A lone aspartate sits in a loop at the edge of a leucine-rich helical surface on CbpM, the chaperone modulatory protein of Gammaproteobacteria. That surface is the target for a minibinder of 91 residues.

Target sequence: MATHAEIMICTDELCQRISVTVTDMREIVAHGIIEPVNADPDDWQFTPETATLAARAVRLHRDLQIDWPGVALALELLDELQQLKRENRRLLRRLERFG

Starting binder: SSSGGGDAANAAATNAKFEKAYNARLKEVMDPVFKAGLIDEKEYKKLFKKYSKAFVALLSKSSLPPNVLVYLIRSKKSKKAMRKVVLARAQ

Backbone model:
Amino acid sequence: MATHAEIMICTDELCQRISVTVTDMREIVAHGIIEPVNADPDDWQFTPETATLAARAVRLHRDLQIDWPGVALALELLDELQQLKRENRRLLRRLERFG
Amino acid sequence: SSSGGGDAANAAATNAKFEKAYNARLKEVMDPVFKAGLIDEKEYKKLFKKYSKAFVALLSKSSLPPNVLVYLIRSKKSKKAMRKVVLARAQ
């Protein structure tokens, strides 16, 4: 899909959009919070979907006042929570009745 | 028994159950890392306090019942994720 390449976001632009430093961006990538399209850290490119994930990570970092490894944990737990909601709605309702 | 208080009273009681479960799991993950000398007592206390407060607050906002939150925290996947983060702090 050729249009996706035309809307790639470089590191400097993403950092500016979500108000983080390049040092922060390196930590965000290093902890697996987001994944650039390519491996070269001097030329990272990000999709718009990845930029949305980065913005969410920055909001968690700010709102929870936790370090980037903590943000990675928060995202992992929230993802698992969403899976539970989607796949186990009947179980969730039955557990709530027990509670 | 107290008359069925508002949602705040019920939420406080059920959050206490989840908070206890979360803190127990966090301690279970952090203690081996501390005993191995990978983090010191100052970092242990700082990380425990920060992660306990932040994550109890975060997950309690999900509006899910405490039983579901306890199930989440007791899962092998969340234990693995928590250990990964604690080790990253230890470098």

The structures and binding effects described here are a prediction model's estimates, plausible but never measured.

At the outset, the target's Asp67 takes a hydrogen bond from binder Tyr51 and forms a salt bridge with binder Arg89. Phe55 and Leu58, on the binder's second helix, cover the nonpolar surface nearby, while its third and fourth helices flank target Glu80. Each step makes two mutations in the parent, the best binder so far.

The first step pairs L58K with S75L, and by the model's reckoning the variant is a far weaker binder than the parent. Binder Leu58 rests against target Leu64, Ala74 and Leu78, where a lysine would probably bury its charge. Loop residue Ser75 hydrogen-bonds to target Glu80, which a leucine side chain cannot do. The variant has no reliable pose, so both explanations are inferences from the parent, which stays.

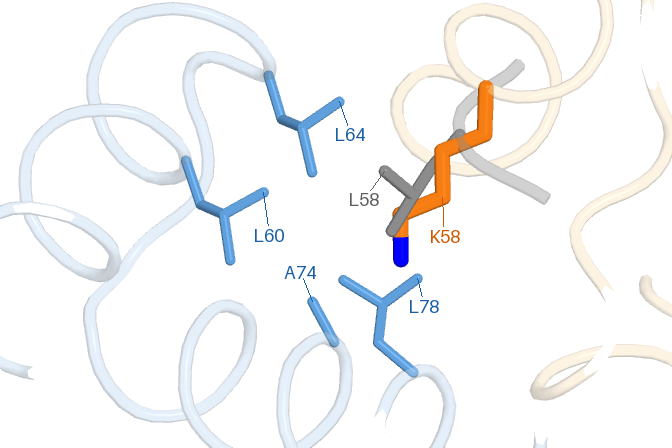
L58K, overlaid on the parent's pose near target Leu60, Leu64, Ala74 and Leu78, with the old side chain gray, the new one orange and target residues blue. Here and below, any dashes link polar atoms that lie close in one sampled model; the discussion ignores those that don't recur across predictions.

The next change is Y51T with S75R, and the predicted hold on the target is much looser. Binder Tyr51 bonds to target Asp67 and the backbone of Gly70, and lies against Gly70 and Leu73. Threonine keeps a hydroxyl but is probably too short to do the same. Arginine might in principle pair with target Glu80, but the model cannot place this binder with confidence. Neither mutation is kept.

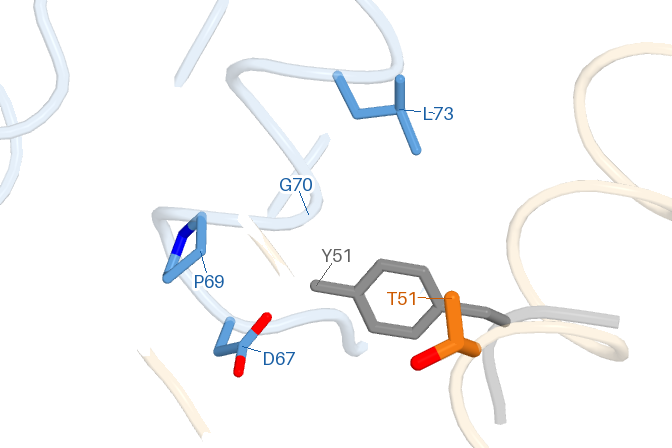
Y51T beside target Asp67, Pro69, Gly70 and Leu73.

If the binder is given Y22F and A54E, it will likely bind far worse. Its Ala54, in the second helix, sets a methyl group against target Leu64, a setting that seems ill suited to a larger, charged glutamate. Binder Tyr22, in the first helix, makes no lasting contact with the target, though losing its hydroxyl could affect the fold. The parent stands.

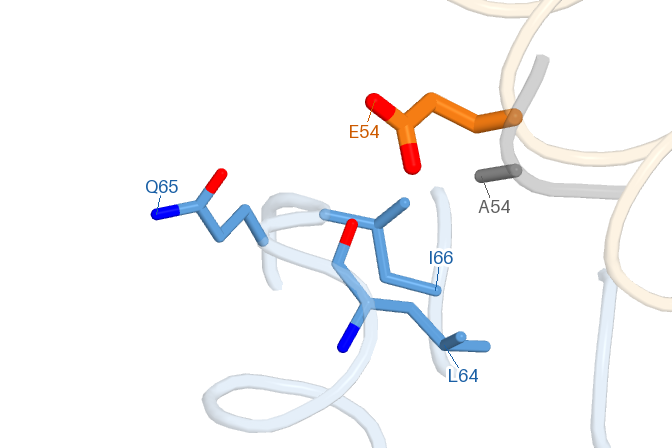
A54E beside target Leu64, Gln65 and Ile66.

The variant carrying N67I and Y71W is compared with the parent, and its computed binding is judged far worse. Binder Tyr71, in the third helix, leans on target Leu84, whereas the binder's loop residue Asn67 has no consistent partner. The broader indole may fit poorly, or isoleucine may disturb the loop; the contacts do not say. Both are dropped.

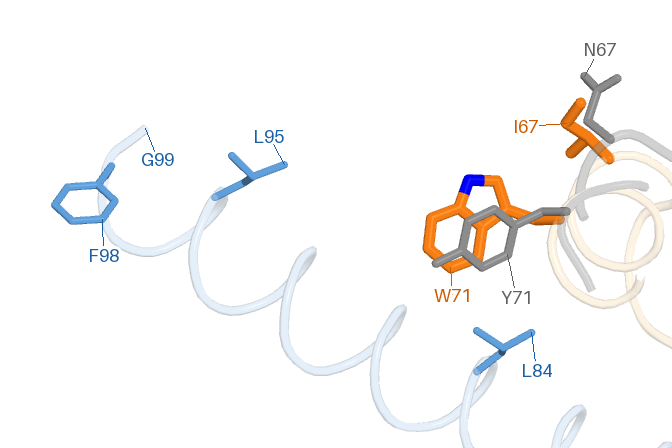
Y71W and N67I with target Leu84, Leu95, Phe98 and Gly99.

With S62H and A81M, the model reckons the binder weaker than the parent. Binder Ser62, in a loop, only grazes target Leu81, and binder Ala81, in the fourth helix, sits against target Glu76. Both replacements add bulk, and methionine may find too little room where alanine sat close. No dependable pose emerges to confirm this, and the pair is set aside.

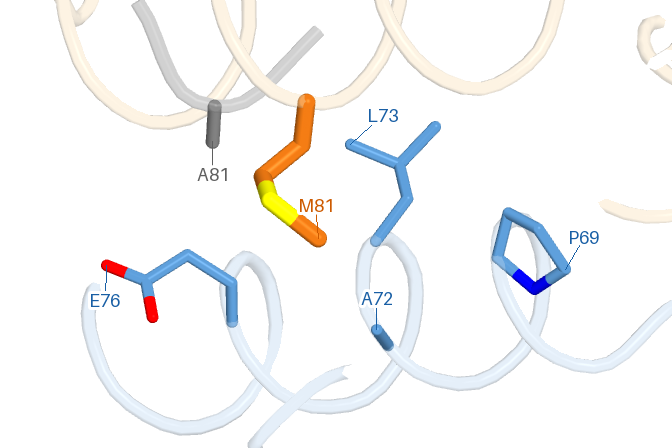
A81M near target Pro69, Ala72, Leu73 and Glu76.

The change to S62Q and V68M makes the predicted hold much tighter. In the parent, Ser62 just brushes target Leu81, and Val68, in the third helix, just brushes target Leu84. Glutamine now lies against target Leu78 and Leu81, and methionine spans Leu81, Leu84 and Asn88. These longer, flexible side chains appear to fill space along the target helix, outweighing a lost contact between binder Leu59 and target Leu77. The credit belongs to the pair, and this variant becomes the parent.

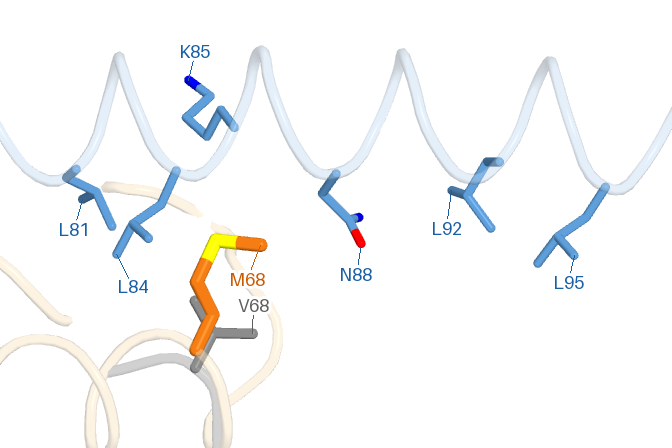
V68M alongside target Leu81, Leu84, Lys85 and Asn88.

Given A54F and M82K, the binder will likely bind far worse than this new parent. Its Ala54 lightly meets target Leu64 and Ile66, but a light contact need not mean room for a phenyl ring. Its Met82, in the fourth helix, rests on target Leu73, and lysine would bring a charge to that nonpolar contact. Either could be responsible, and neither is retained.

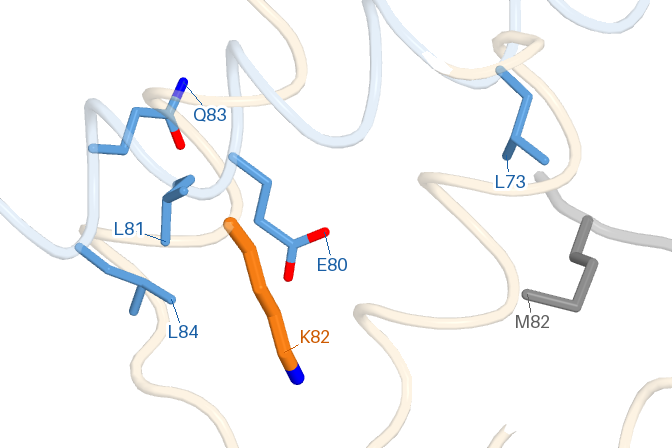
M82K, overlaid on the parent's pose, with target Leu73, Glu80, Leu81 and Leu84.

When the L64R and S78T variant is weighed against the parent, its modelled binding is judged better. The binder's loop residue Leu64 lay against target Leu81 and Lys85, which arginine only skims. In the fourth helix, Ser78 scarcely reached target Leu77 and Glu80, while threonine, with its extra methyl group, settles onto Leu77.

The neighbours adjust as well. Target Lys85 gains a hydrogen bond from the backbone of binder Ser63 and a contact with binder Met68. Binder Leu59 returns to target Leu77, though binder Leu72 leaves target Leu81. The benefit may lie partly in this resettling, and both mutations pass into the new parent.

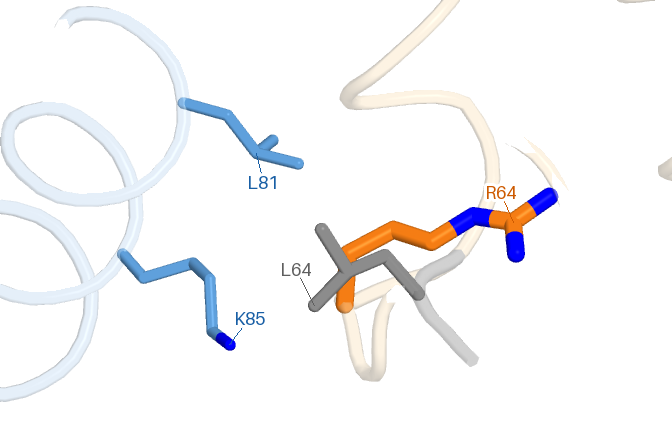
L64R beside target Leu81 and Lys85.

The M82A and V85A variant is, by the model's reckoning, a far weaker binder than the parent. Both positions lie in the binder's fourth helix, where Met82 covers target Leu73 and Val85 covers target Pro69 and Leu73. Trimming both to methyl groups probably leaves a hollow over that patch. The parent is unchanged.

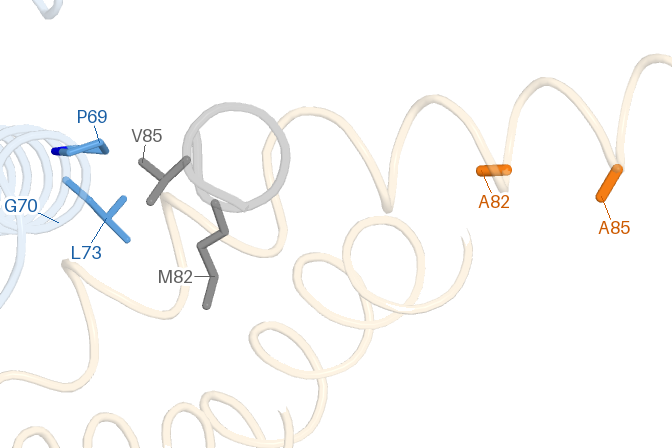
V85A and M82A, overlaid on the parent's pose, with target Pro69, Gly70 and Leu73.

With L69A and T78V as the change, the expected hold is much looser. Binder Leu69, in the third helix, reaches target Leu81, which alanine is unlikely to do. Valine roughly keeps the shape of binder Thr78, which touches target Leu77, but lacks its hydroxyl. Lost nonpolar bulk is a plausible cause, though the two effects cannot be separated, and the pair is discarded.

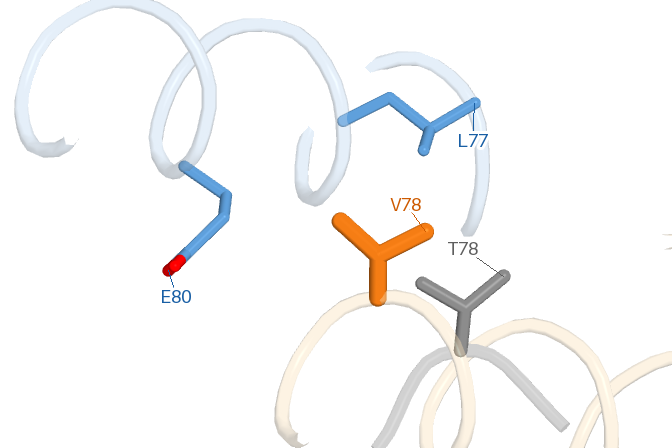
T78V beside target Leu77 and Glu80.

If the binder receives F55V and L59F, it will likely bind far worse. Its Phe55 spreads across target Ile66, Gly70, Leu73, Ala74 and Leu77, and its Leu59, a helical turn away, also meets Leu77. The mutations in effect move the ring along the helix. Valine probably cannot fill the vacated space, and the new ring may crowd its neighbours. The parent remains.

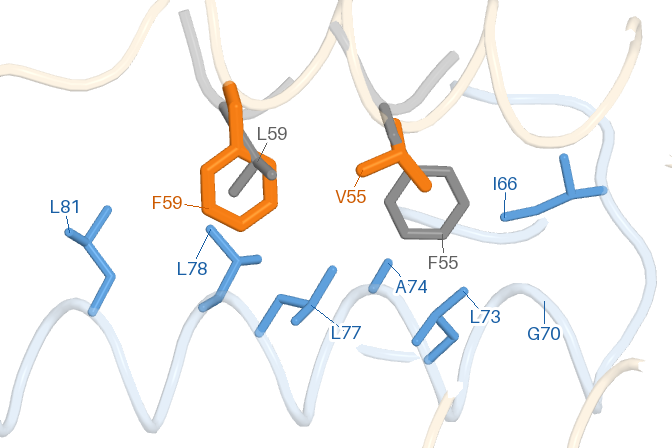
F55V and L59F among target Ile66, Gly70, Leu73, Ala74, Leu77, Leu78 and Leu81.

Set against the parent, the Y51L and Q62Y variant is judged far worse in predicted binding. Leucine is hydrophobic but cannot make the hydrogen bonds from binder Tyr51 to target Asp67 and Gly70. At binder position 62, a rigid ring may not follow glutamine's path across target Leu78 and Leu81. The model finds no trustworthy arrangement, and the step is abandoned.

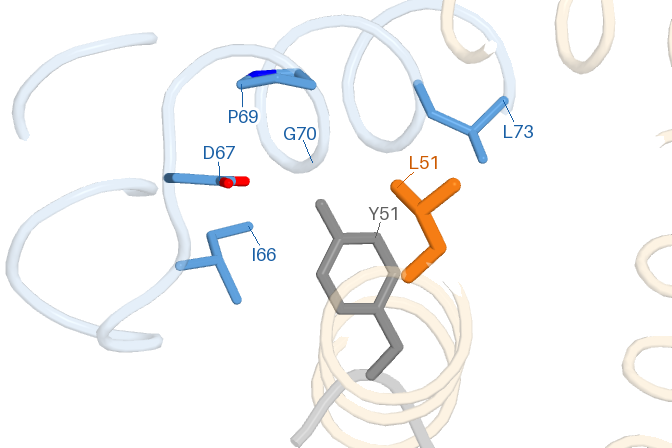
Y51L near target Ile66, Asp67, Pro69, Gly70 and Leu73.

The next change, Q62S with M68V, restores two starting residues, and the computed hold is much looser. Serine has no lasting target contact, and valine retains only target Leu84. The backbone bond from binder Ser63 to target Lys85 also disappears, although binder Leu72 regains target Leu81. This reversal supports the value of the longer pair without dividing the credit, and Gln62 and Met68 stay in the parent.

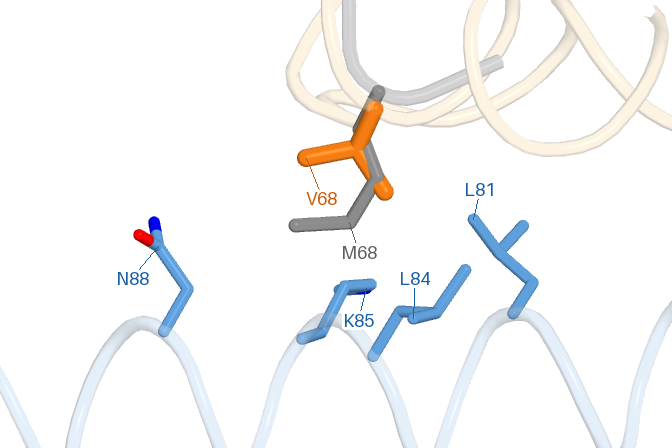
M68V alongside target Leu81, Leu84, Lys85 and Asn88.

A binder given R64N and I73M will likely bind far worse. The asparagine touches target Leu81 and hydrogen-bonds to Lys85, while the methionine, in the third helix, grazes target Leu77 as isoleucine did. Target Glu80 gains hydrogen bonds from binder Ser75 and Thr78 but loses its salt bridge with binder Lys77, and binder Leu72 parts from target Leu77. The losses may outweigh the new bonds, but the contacts do not clearly explain so large a decline. The parent is kept.

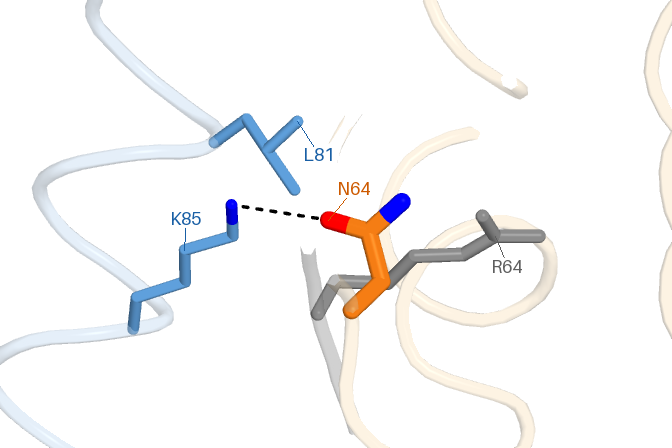
R64N beside target Leu81 and Lys85.

The Y51F and A88I variant is assessed against the parent, and its modelled binding is judged far worse. The whole binder shifts. Its Phe51, lacking a hydroxyl, lies on target Leu84, far from tyrosine's partners Asp67 and Gly70. In the fourth helix, Ala88 touched target Pro69, but isoleucine finds no stable contact. Binder Phe55 also leaves target Gly70, and binder Tyr71 leaves target Leu84. The hydroxyl may help fix the binder's position, or isoleucine's bulk may dislodge it. Neither mutation is adopted.

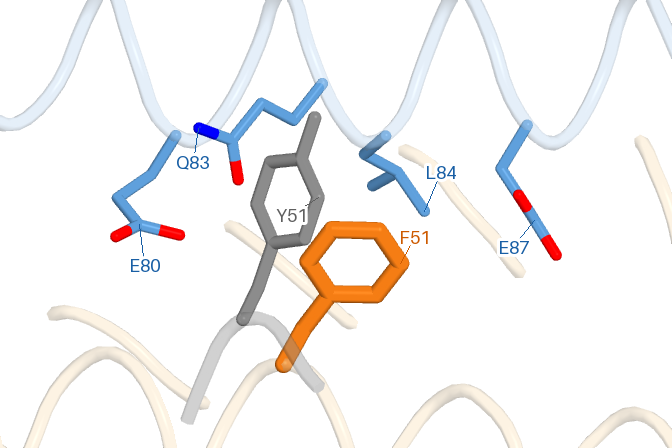
Y51F, with the parent overlaid on the variant's pose, near target Glu80, Gln83, Leu84 and Glu87.

With L72H and V85Y, the variant is by the model's reckoning a weaker binder than the parent. In the third helix, histidine keeps leucine's contacts with target Leu77, Glu80 and Leu84, adds Leu81 and bonds to the backbone of Leu77. Tyrosine keeps valine's contacts with target Pro69 and Leu73 and adds target Ala72. Binder Ala81 gains target Glu76, while binder Ala88 loses target Pro69. The contacts alone do not explain the decline, though burying a polar ring among leucines may cost more than its bond repays. The parent stands.

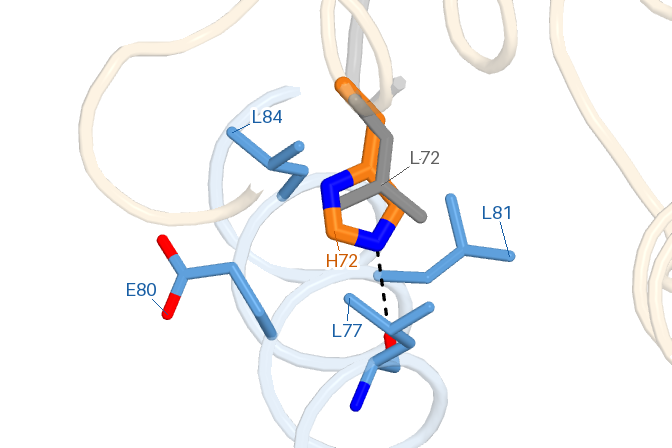
L72H among target Leu77, Glu80, Leu81 and Leu84.

The best design overall carries S62Q, L64R, V68M and S78T. It is predicted to bind far better than the starting binder, and its interface is modelled with confidence.

Final binder: SSSGGGDAANAAATNAKFEKAYNARLKEVMDPVFKAGLIDEKEYKKLFKKYSKAFVALLSKQSRPPNMLVYLIRSKKTKKAMRKVVLARAQ

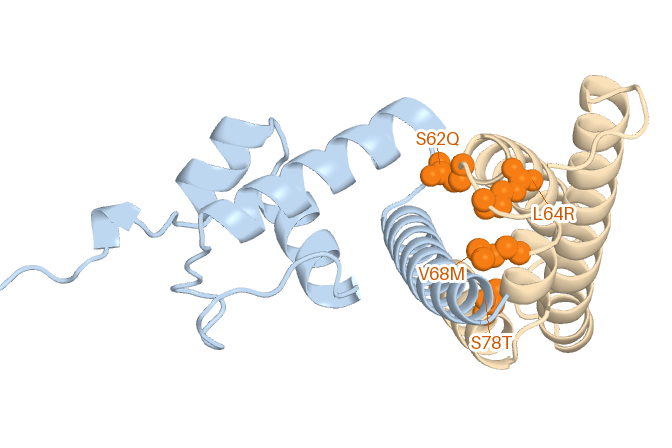
The final complex, with the target pale blue, the binder pale orange and side chains that differ from the start as orange spheres.

The predictions favor a long nonpolar contact with polar anchors along its edges, although every lesson here rests on paired mutations. At the target's loop, they favor binder Tyr51 bonding to Asp67 and the Gly70 backbone, supported by binder Arg89 on Asp67 and binder Lys50 on the Gln65 backbone. Over the central leucines they favor the binder's aromatic Phe55 and its nonpolar Leu58, Leu59, Met82 and Val85, with Thr78 against target Leu77. Around target Leu81 and Leu84 they favor the reach of binder Gln62 and Met68 beside Leu69, Tyr71 and Leu72. Binder Lys77 pairs with target Glu80, and the binder loop bearing Arg64 offers the Ser63 backbone to target Lys85.

The same predictions argue against placing charge on the nonpolar patches, shrinking the side chains that cover them, replacing binder Tyr51, or enlarging the binder's alanines at 54, 81 and 88. Extra contacts and hydrogen bonds do not by themselves ensure better predicted binding.